# A nanobody on a lysine-rich helix of uL18

How does a binder grip a surface crowded with positive charge? This site on the target, the bacterial large ribosomal subunit protein uL18, which binds 5S ribosomal RNA, centers on a helix studded with lysines. Among them lie an acidic residue and a few greasy patches, and beside the helix run a strand and a loop with polar and aromatic side chains. A binder has to satisfy the charges without wasting the grease.

The binder is a nanobody. All structures here are modelled, and whether a change strengthens, weakens or preserves binding was judged by computation, not measured. Numbering runs sequentially along each chain, not by an antibody scheme.

Target sequence: MSTRLIKKNRSKKKLDYDQHVVVVYRSNKNIVAQLIEPKTKKTLATANSYQEKGTKIERSTKVGLKMADIIKKKKITKVLFDRNGYLYHGRVKALAESIRENNVNI

Starting nanobody: QVQLVESGGGLVQAGGSLRLSCAASGSSISNYFMGWYRQAPGKQRDFLAVIGSTGNIFYADSVKGRFTISRDNAKNTAYLQMNSLKVEDTAVYYCAAEDIDDPGERYWGQGTQVTVSS

In the starting model, the binder's CDR2 sits over the helix around target Leu65, Asp69 and Lys72. CDR1 reaches target Lys73, and CDR3 spans from the helix to the loop at target Gln51 and Glu52. The starting nanobody is the first working design, and each candidate changes the working design of its moment.

## The lysine end of the helix: CDR3 and CDR1

What does D101E do in CDR3, where an acid grows longer by one carbon but keeps its charge?

D101E is expected to be a stronger binder, and it becomes the working design. Asp101 has only marginal contact with target Lys74, while Glu101 forms a salt bridge with it. Binder Ile100 gives up its contacts with target Asp69 and Ile70, so the gain is not free. The longer reach of glutamate probably helps.

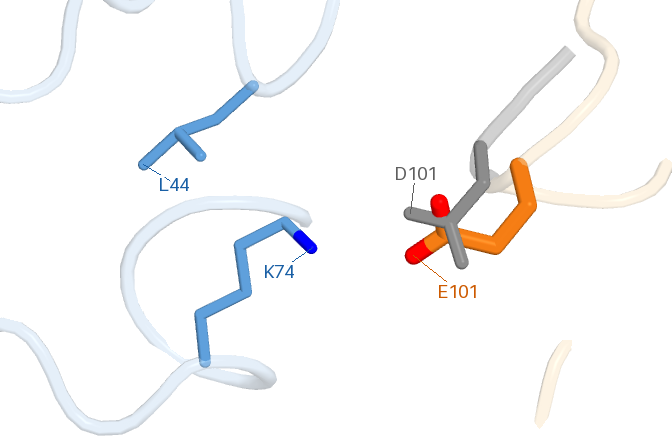
Close-up of D101E, with the old side chain in gray, the new one in orange, and target Leu44 and Lys74 in blue. Here and below, any dashes link polar atoms that lie close in one sampled model; a bond that most other predictions lack is treated as absent in the text.

Does S30D, which puts a negative charge into CDR1, change the outlook?

Hardly: S30D is expected to bind about as well as the working design, which stays in place. Residue 30 holds target Lys73 through a backbone hydrogen bond, and that bond is there with either side chain. The new acid shows no salt bridge of its own, which may be why little changes.

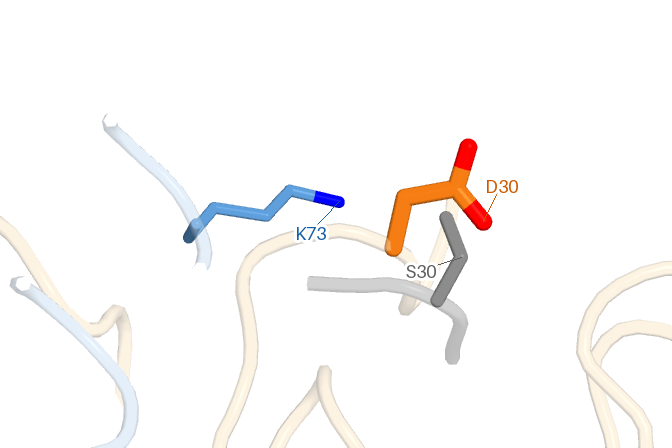
Close-up of S30D, with target Lys73.

## CDR2 over the helix

Asn56 lies in the middle of CDR2. What if N56Q lengthens it while keeping the same amide group?

N56Q is expected to be a weaker binder, so the working design is kept. Asn56 touches target Leu65 and Asn102 and hydrogen-bonds to target Lys72. Gln56 still reaches all three, but the hydrogen bond gives way to simple contact. The extra length seems not to repay that loss.

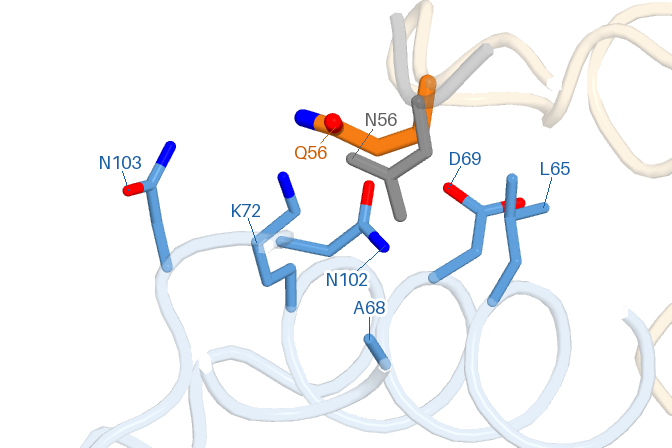
Close-up of N56Q, with target Leu65, Ala68, Asp69, Lys72, Asn102 and Asn103.

Two positions earlier, T54S removes a single methyl group. Does so small a trim matter?

It does: T54S is expected to be a much weaker binder, and it is not carried forward. Both side chains hydrogen-bond to target Asp69, and so does the backbone. What disappears is the threonine's contact with the side chains of target Asp69 and Lys72, along with a hydrogen bond to Lys72. The missing methyl is a likely cause.

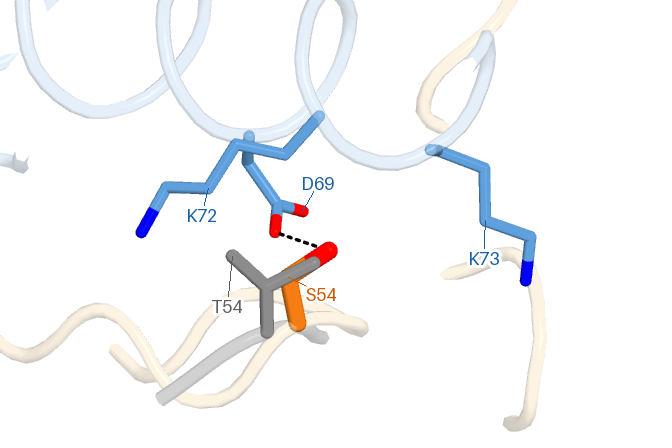
Close-up of T54S, with target Asp69, Lys72 and Lys73.

Back at position 56, could N56K, with a long, positively charged side chain, do better than asparagine?

N56K is expected to be a much weaker binder, and the working design stands. The model finds no dependable placement, so there are no new contacts to read. Asn56 sits beside target Lys72, and a second positive charge there would plausibly be repelled.

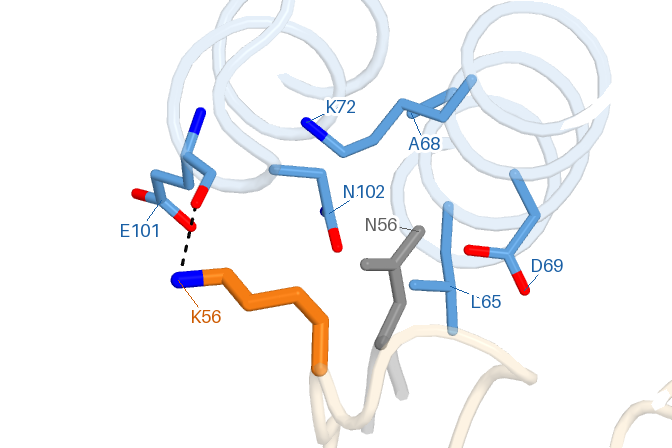
Close-up of N56K, with target Leu65, Ala68, Asp69, Lys72, Glu101 and Asn102.

And N56Y, which offers a large aromatic ring at the same spot?

This candidate, too, is expected to be a much weaker binder, and asparagine remains. Again the predicted placement cannot be trusted, so the contacts explain nothing directly. Tyrosine is far bulkier than asparagine, and the space beside target Leu65 and Asn102 may not admit it.

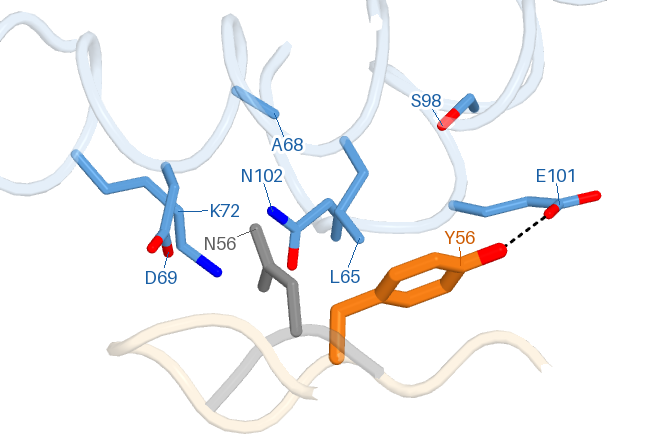
Close-up of N56Y, with target Leu65, Ala68, Asp69, Lys72, Ser98, Glu101 and Asn102.

At the far end of CDR2, what happens when F58I trades an aromatic ring for a smaller, branched greasy chain?

F58I is expected to be a much weaker binder, and Phe58 is retained. That ring lies against target Glu58, Thr61 and Lys62. With isoleucine the model commits to no clear pose. Isoleucine is greasy too, so the loss of the broad, flat ring is the likelier problem.

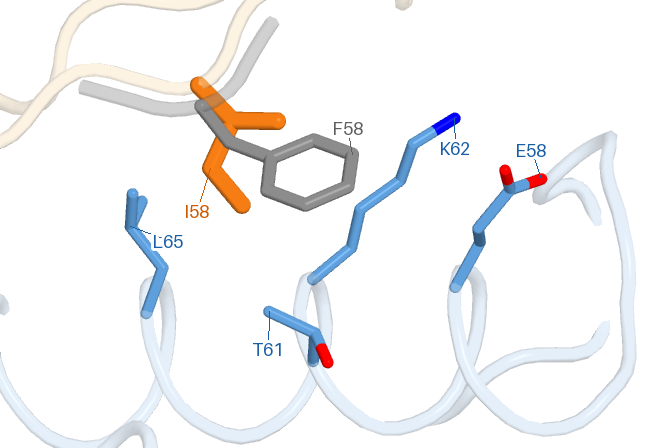
Close-up of F58I, with target Glu58, Thr61, Lys62 and Leu65.

Gly52 has no side chain. Can G52L fill the space with a greasy one?

G52L is expected to be a much weaker binder, leaving the working design unchanged. Gly52 only grazes target Asp69, and with leucine no reliable pose emerges. Added bulk where CDR2 runs close to the helix probably gets in the way.

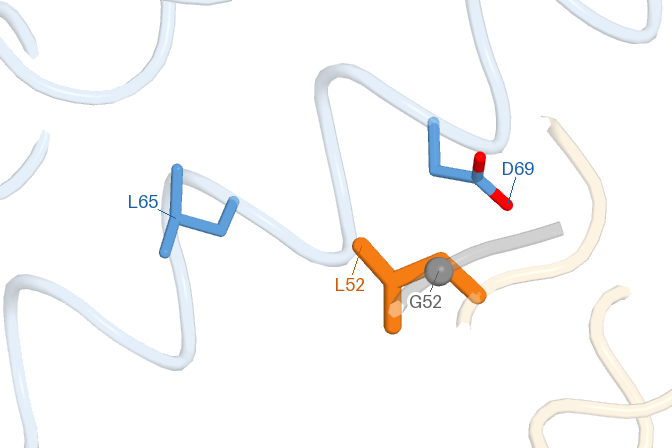
Close-up of G52L, with target Leu65 and Asp69.

What if position 56 gives up its polar group entirely, as in N56L?

N56L is expected to be a much stronger binder, and it becomes the working design. The hydrogen bond to target Lys72 is gone, but Leu56 keeps the contacts with target Leu65 and Asn102 and adds Ala68 and Asp69. Elsewhere, binder Pro103 now meets target Thr46. A compact greasy chain seems to suit the patch around Leu65 and Ala68 better than an amide.

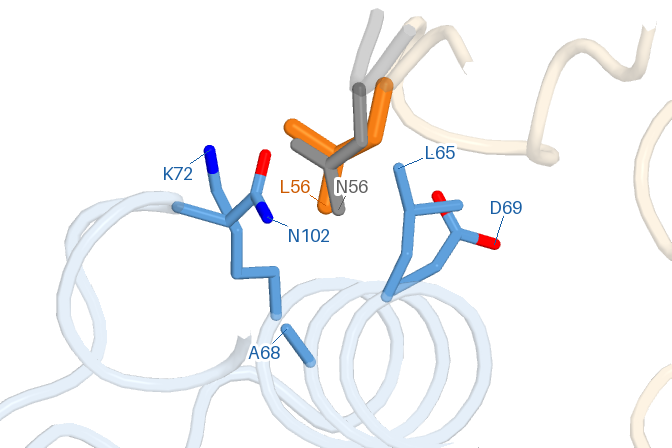
Close-up of N56L, with target Leu65, Ala68, Asp69, Lys72 and Asn102.

## CDR3 against the strand and loop

Now two mutations arrive together, S28T + G104F: a small change in CDR1, and a ring in place of a bare glycine in CDR3. What do they do?

S28T + G104F is expected to be a stronger binder, and both mutations join the working design. Residue 28 has no steady target contact before or after. Phe104 lies against target Tyr50, and its backbone hydrogen-bonds to target Gln51, which Gly104 only brushes. Ring against ring is a plausible source of the gain, though the pair was never separated.

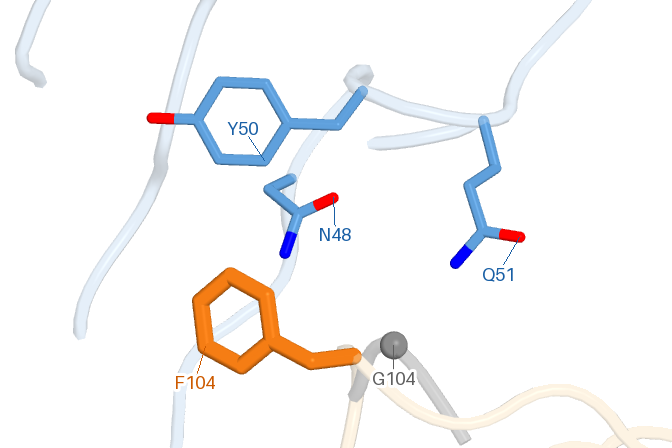
Close-up of G104F, with target Asn48, Tyr50 and Gln51.

Arg106 sits near the end of CDR3. Can R106Y replace its charge with an aromatic ring?

R106Y is expected to be a weaker binder, so arginine stays. Arg106 forms a salt bridge with target Glu52 and hydrogen-bonds to the backbone of target Gln51. Tyr106 keeps only a slight contact with Gln51. Tyrosine carries no positive charge to answer Glu52, which probably costs more than the ring returns.

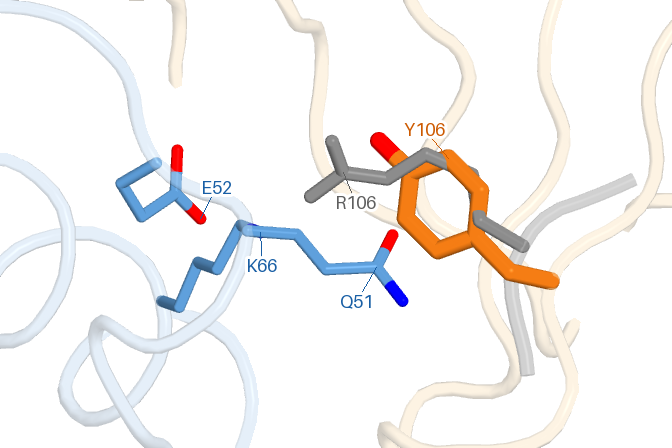
Close-up of R106Y, with target Gln51, Glu52 and Lys66.

Does R106Y fare differently when S30D comes with it, as S30D + R106Y?

S30D + R106Y is expected to be a weaker binder, and the working design holds. The backbone bond from residue 30 to target Lys73 survives, while the salt bridge to target Glu52 is lost once more. Phe104 also leaves target Tyr50. Since R106Y alone is predicted to weaken binding, the lost charge may account for much of this.

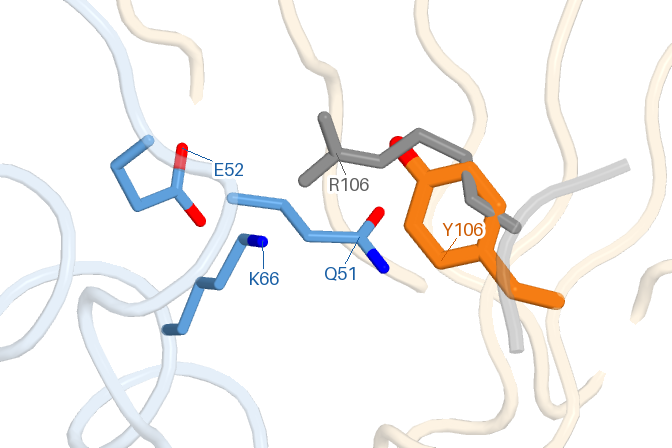
Close-up of R106Y in the paired candidate, with target Gln51, Glu52 and Lys66.

## CDR2 and CDR3 side by side

L56M + F104H makes one exchange in each loop: a more flexible greasy chain in CDR2, and a smaller, more polar ring in CDR3. Is the grip preserved?

L56M + F104H is expected to be a much weaker binder, and neither mutation is kept. Met56 touches the same target residues as Leu56. His104 loses both target Tyr50 and the backbone bond to target Gln51. The contacts point toward position 104, but the two changes were not tested apart.

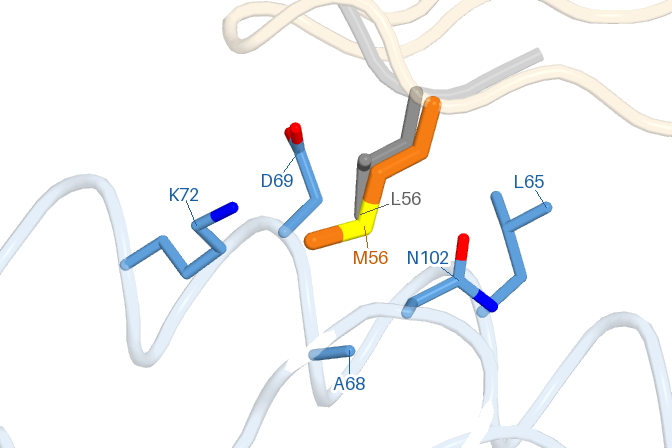
Close-up of L56M, with target Leu65, Ala68, Asp69, Lys72 and Asn102.

What if Arg106 has its charge reversed, as in R106D?

R106D is expected to be a much weaker binder, and the working design remains. The nanobody settles in a different pose, with Asp106 only skimming target Ser27, Asn28 and Lys29. In the original pose an aspartate would face target Glu52, and like charges repel, which may be why that pose is abandoned.

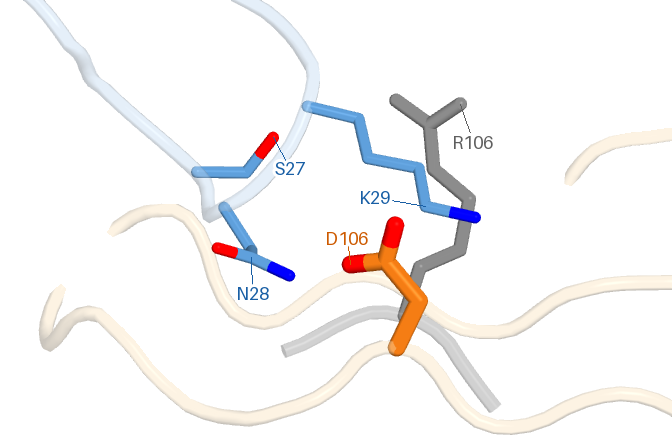
Close-up of R106D, with the old binder laid onto the new pose and target Ser27, Asn28 and Lys29.

I57T + F104G makes residue 57 in CDR2 more polar and strips the ring from residue 104. How does the pair do?

I57T + F104G is expected to be a weaker binder, and Ile57 and Phe104 stay. Residue 57 has only a fringe contact with target Leu65 either way. Gly104 loses target Tyr50 and the backbone bond to target Gln51, and Pro103 leaves target Thr46. Losing the ring is the more visible change, though the pair cannot be divided.

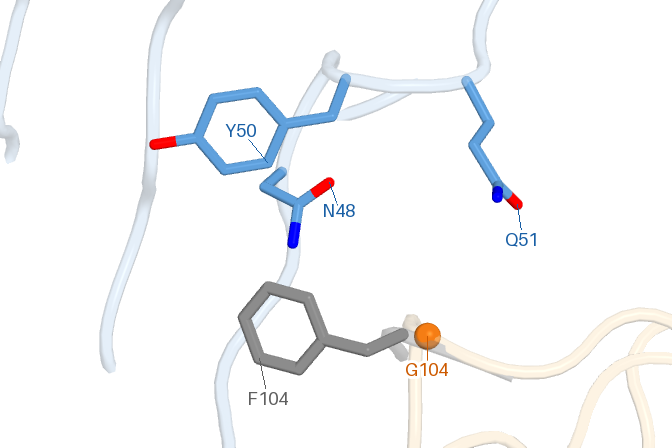
Close-up of F104G, with target Asn48, Tyr50 and Gln51.

Can leucine stand in for the ring at position 58 when tyrosine replaces Arg106, as in F58L + R106Y?

F58L + R106Y is expected to be a weaker binder and is set aside. Leu58 still covers target Thr61 and Lys62, and Tyr106 still touches target Gln51, but the salt bridge to target Glu52 is missing. R106Y alone already points the same way, so leucine's own effect stays unknown.

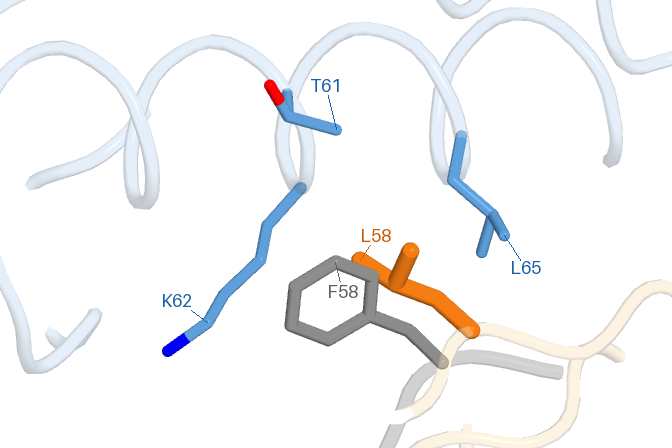
Close-up of F58L, with target Thr61, Lys62 and Leu65.

## CDR2 around Asp69

S53I + L56G adds grease at one CDR2 position and removes it at another. Does the trade balance?

It does not: S53I + L56G is expected to be a much weaker binder, and the working design is untouched. Ile53 keeps its backbone bond to target Asp69 but loses the side chain's hydrogen bond. Gly56 retains only traces of contact with target Leu65 and Asn102. Both losses could matter, and nothing here separates them.

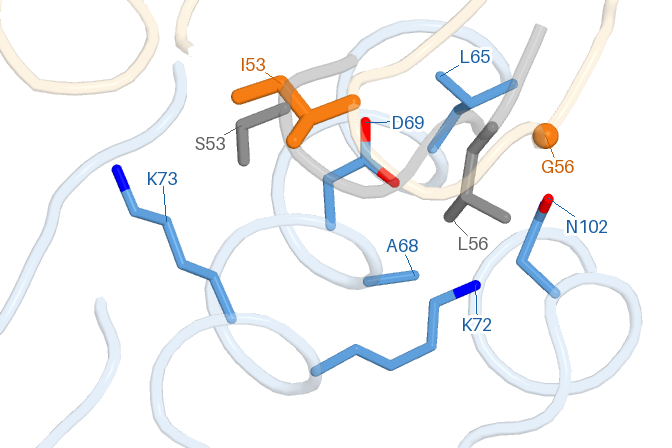
Close-up of S53I + L56G, with target Leu65, Ala68, Asp69, Lys72, Lys73 and Asn102.

With the neighboring residues now different, does T54S give another answer than before?

No, T54S is again expected to be a much weaker binder, and threonine stays. Ser54 keeps its hydrogen bonds to target Asp69 and its contact with target Lys72, but no longer rests against the side chains of Asp69 and Lys73. The same small methyl is the likely loss.

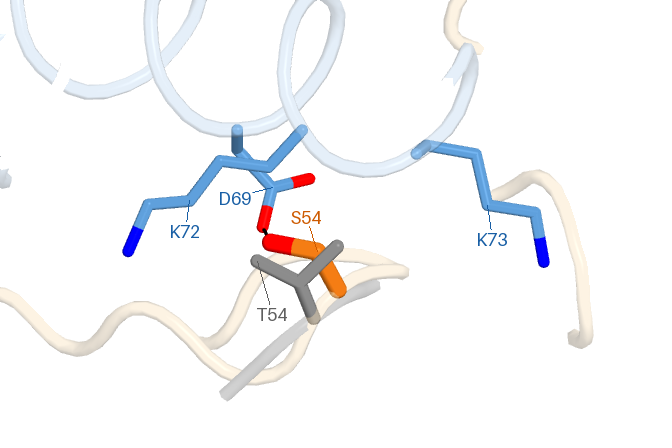
Close-up of T54S, with target Asp69, Lys72 and Lys73.

## The design that remains

The best design carries D101E, N56L, S28T and G104F, and is expected to be a much stronger binder than the starting nanobody.

Final nanobody: QVQLVESGGGLVQAGGSLRLSCAASGSTISNYFMGWYRQAPGKQRDFLAVIGSTGLIFYADSVKGRFTISRDNAKNTAYLQMNSLKVEDTAVYYCAAEDIEDPFERYWGQGTQVTVSS

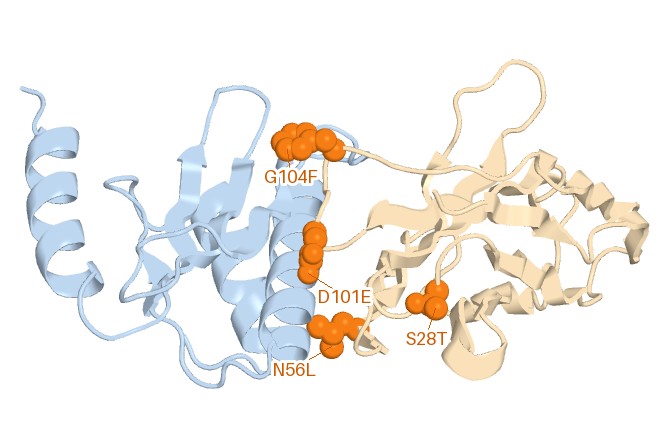
The whole final complex, with the target in pale blue, the binder in pale orange, and the side chains that differ from the start as orange spheres.

## What this target wants from a binder

The predictions favor a CDR2 that sits close to the helix. Position 56 calls for a compact greasy chain against target Leu65 and Ala68. Leucine is preferred to asparagine, while glutamine, lysine and tyrosine all look worse than asparagine. Position 54 wants threonine, whose methyl appears to matter as much as its hydrogen bonds to target Asp69. Phenylalanine is favored over isoleucine at 58, and glycine over leucine at 52. Serine at 53 also bonds to Asp69, but its replacement was tried only alongside another change.

In CDR3, position 106 needs a positive charge for target Glu52: tyrosine weakens the predicted grip, and aspartate does so severely. An aromatic ring at 104, facing target Tyr50, looks favorable, although every test there came with a second mutation. Glutamate at 101 is preferred to aspartate, but its salt bridge to target Lys74 is not among the final model's contacts, so the reason is less certain than the preference. In CDR1, residue 30 works through its backbone, and its side chain seems to matter little.

The things to avoid, then, are extra positive charge beside target Lys72, negative charge facing Glu52, and bulk where CDR2 runs tight against the helix.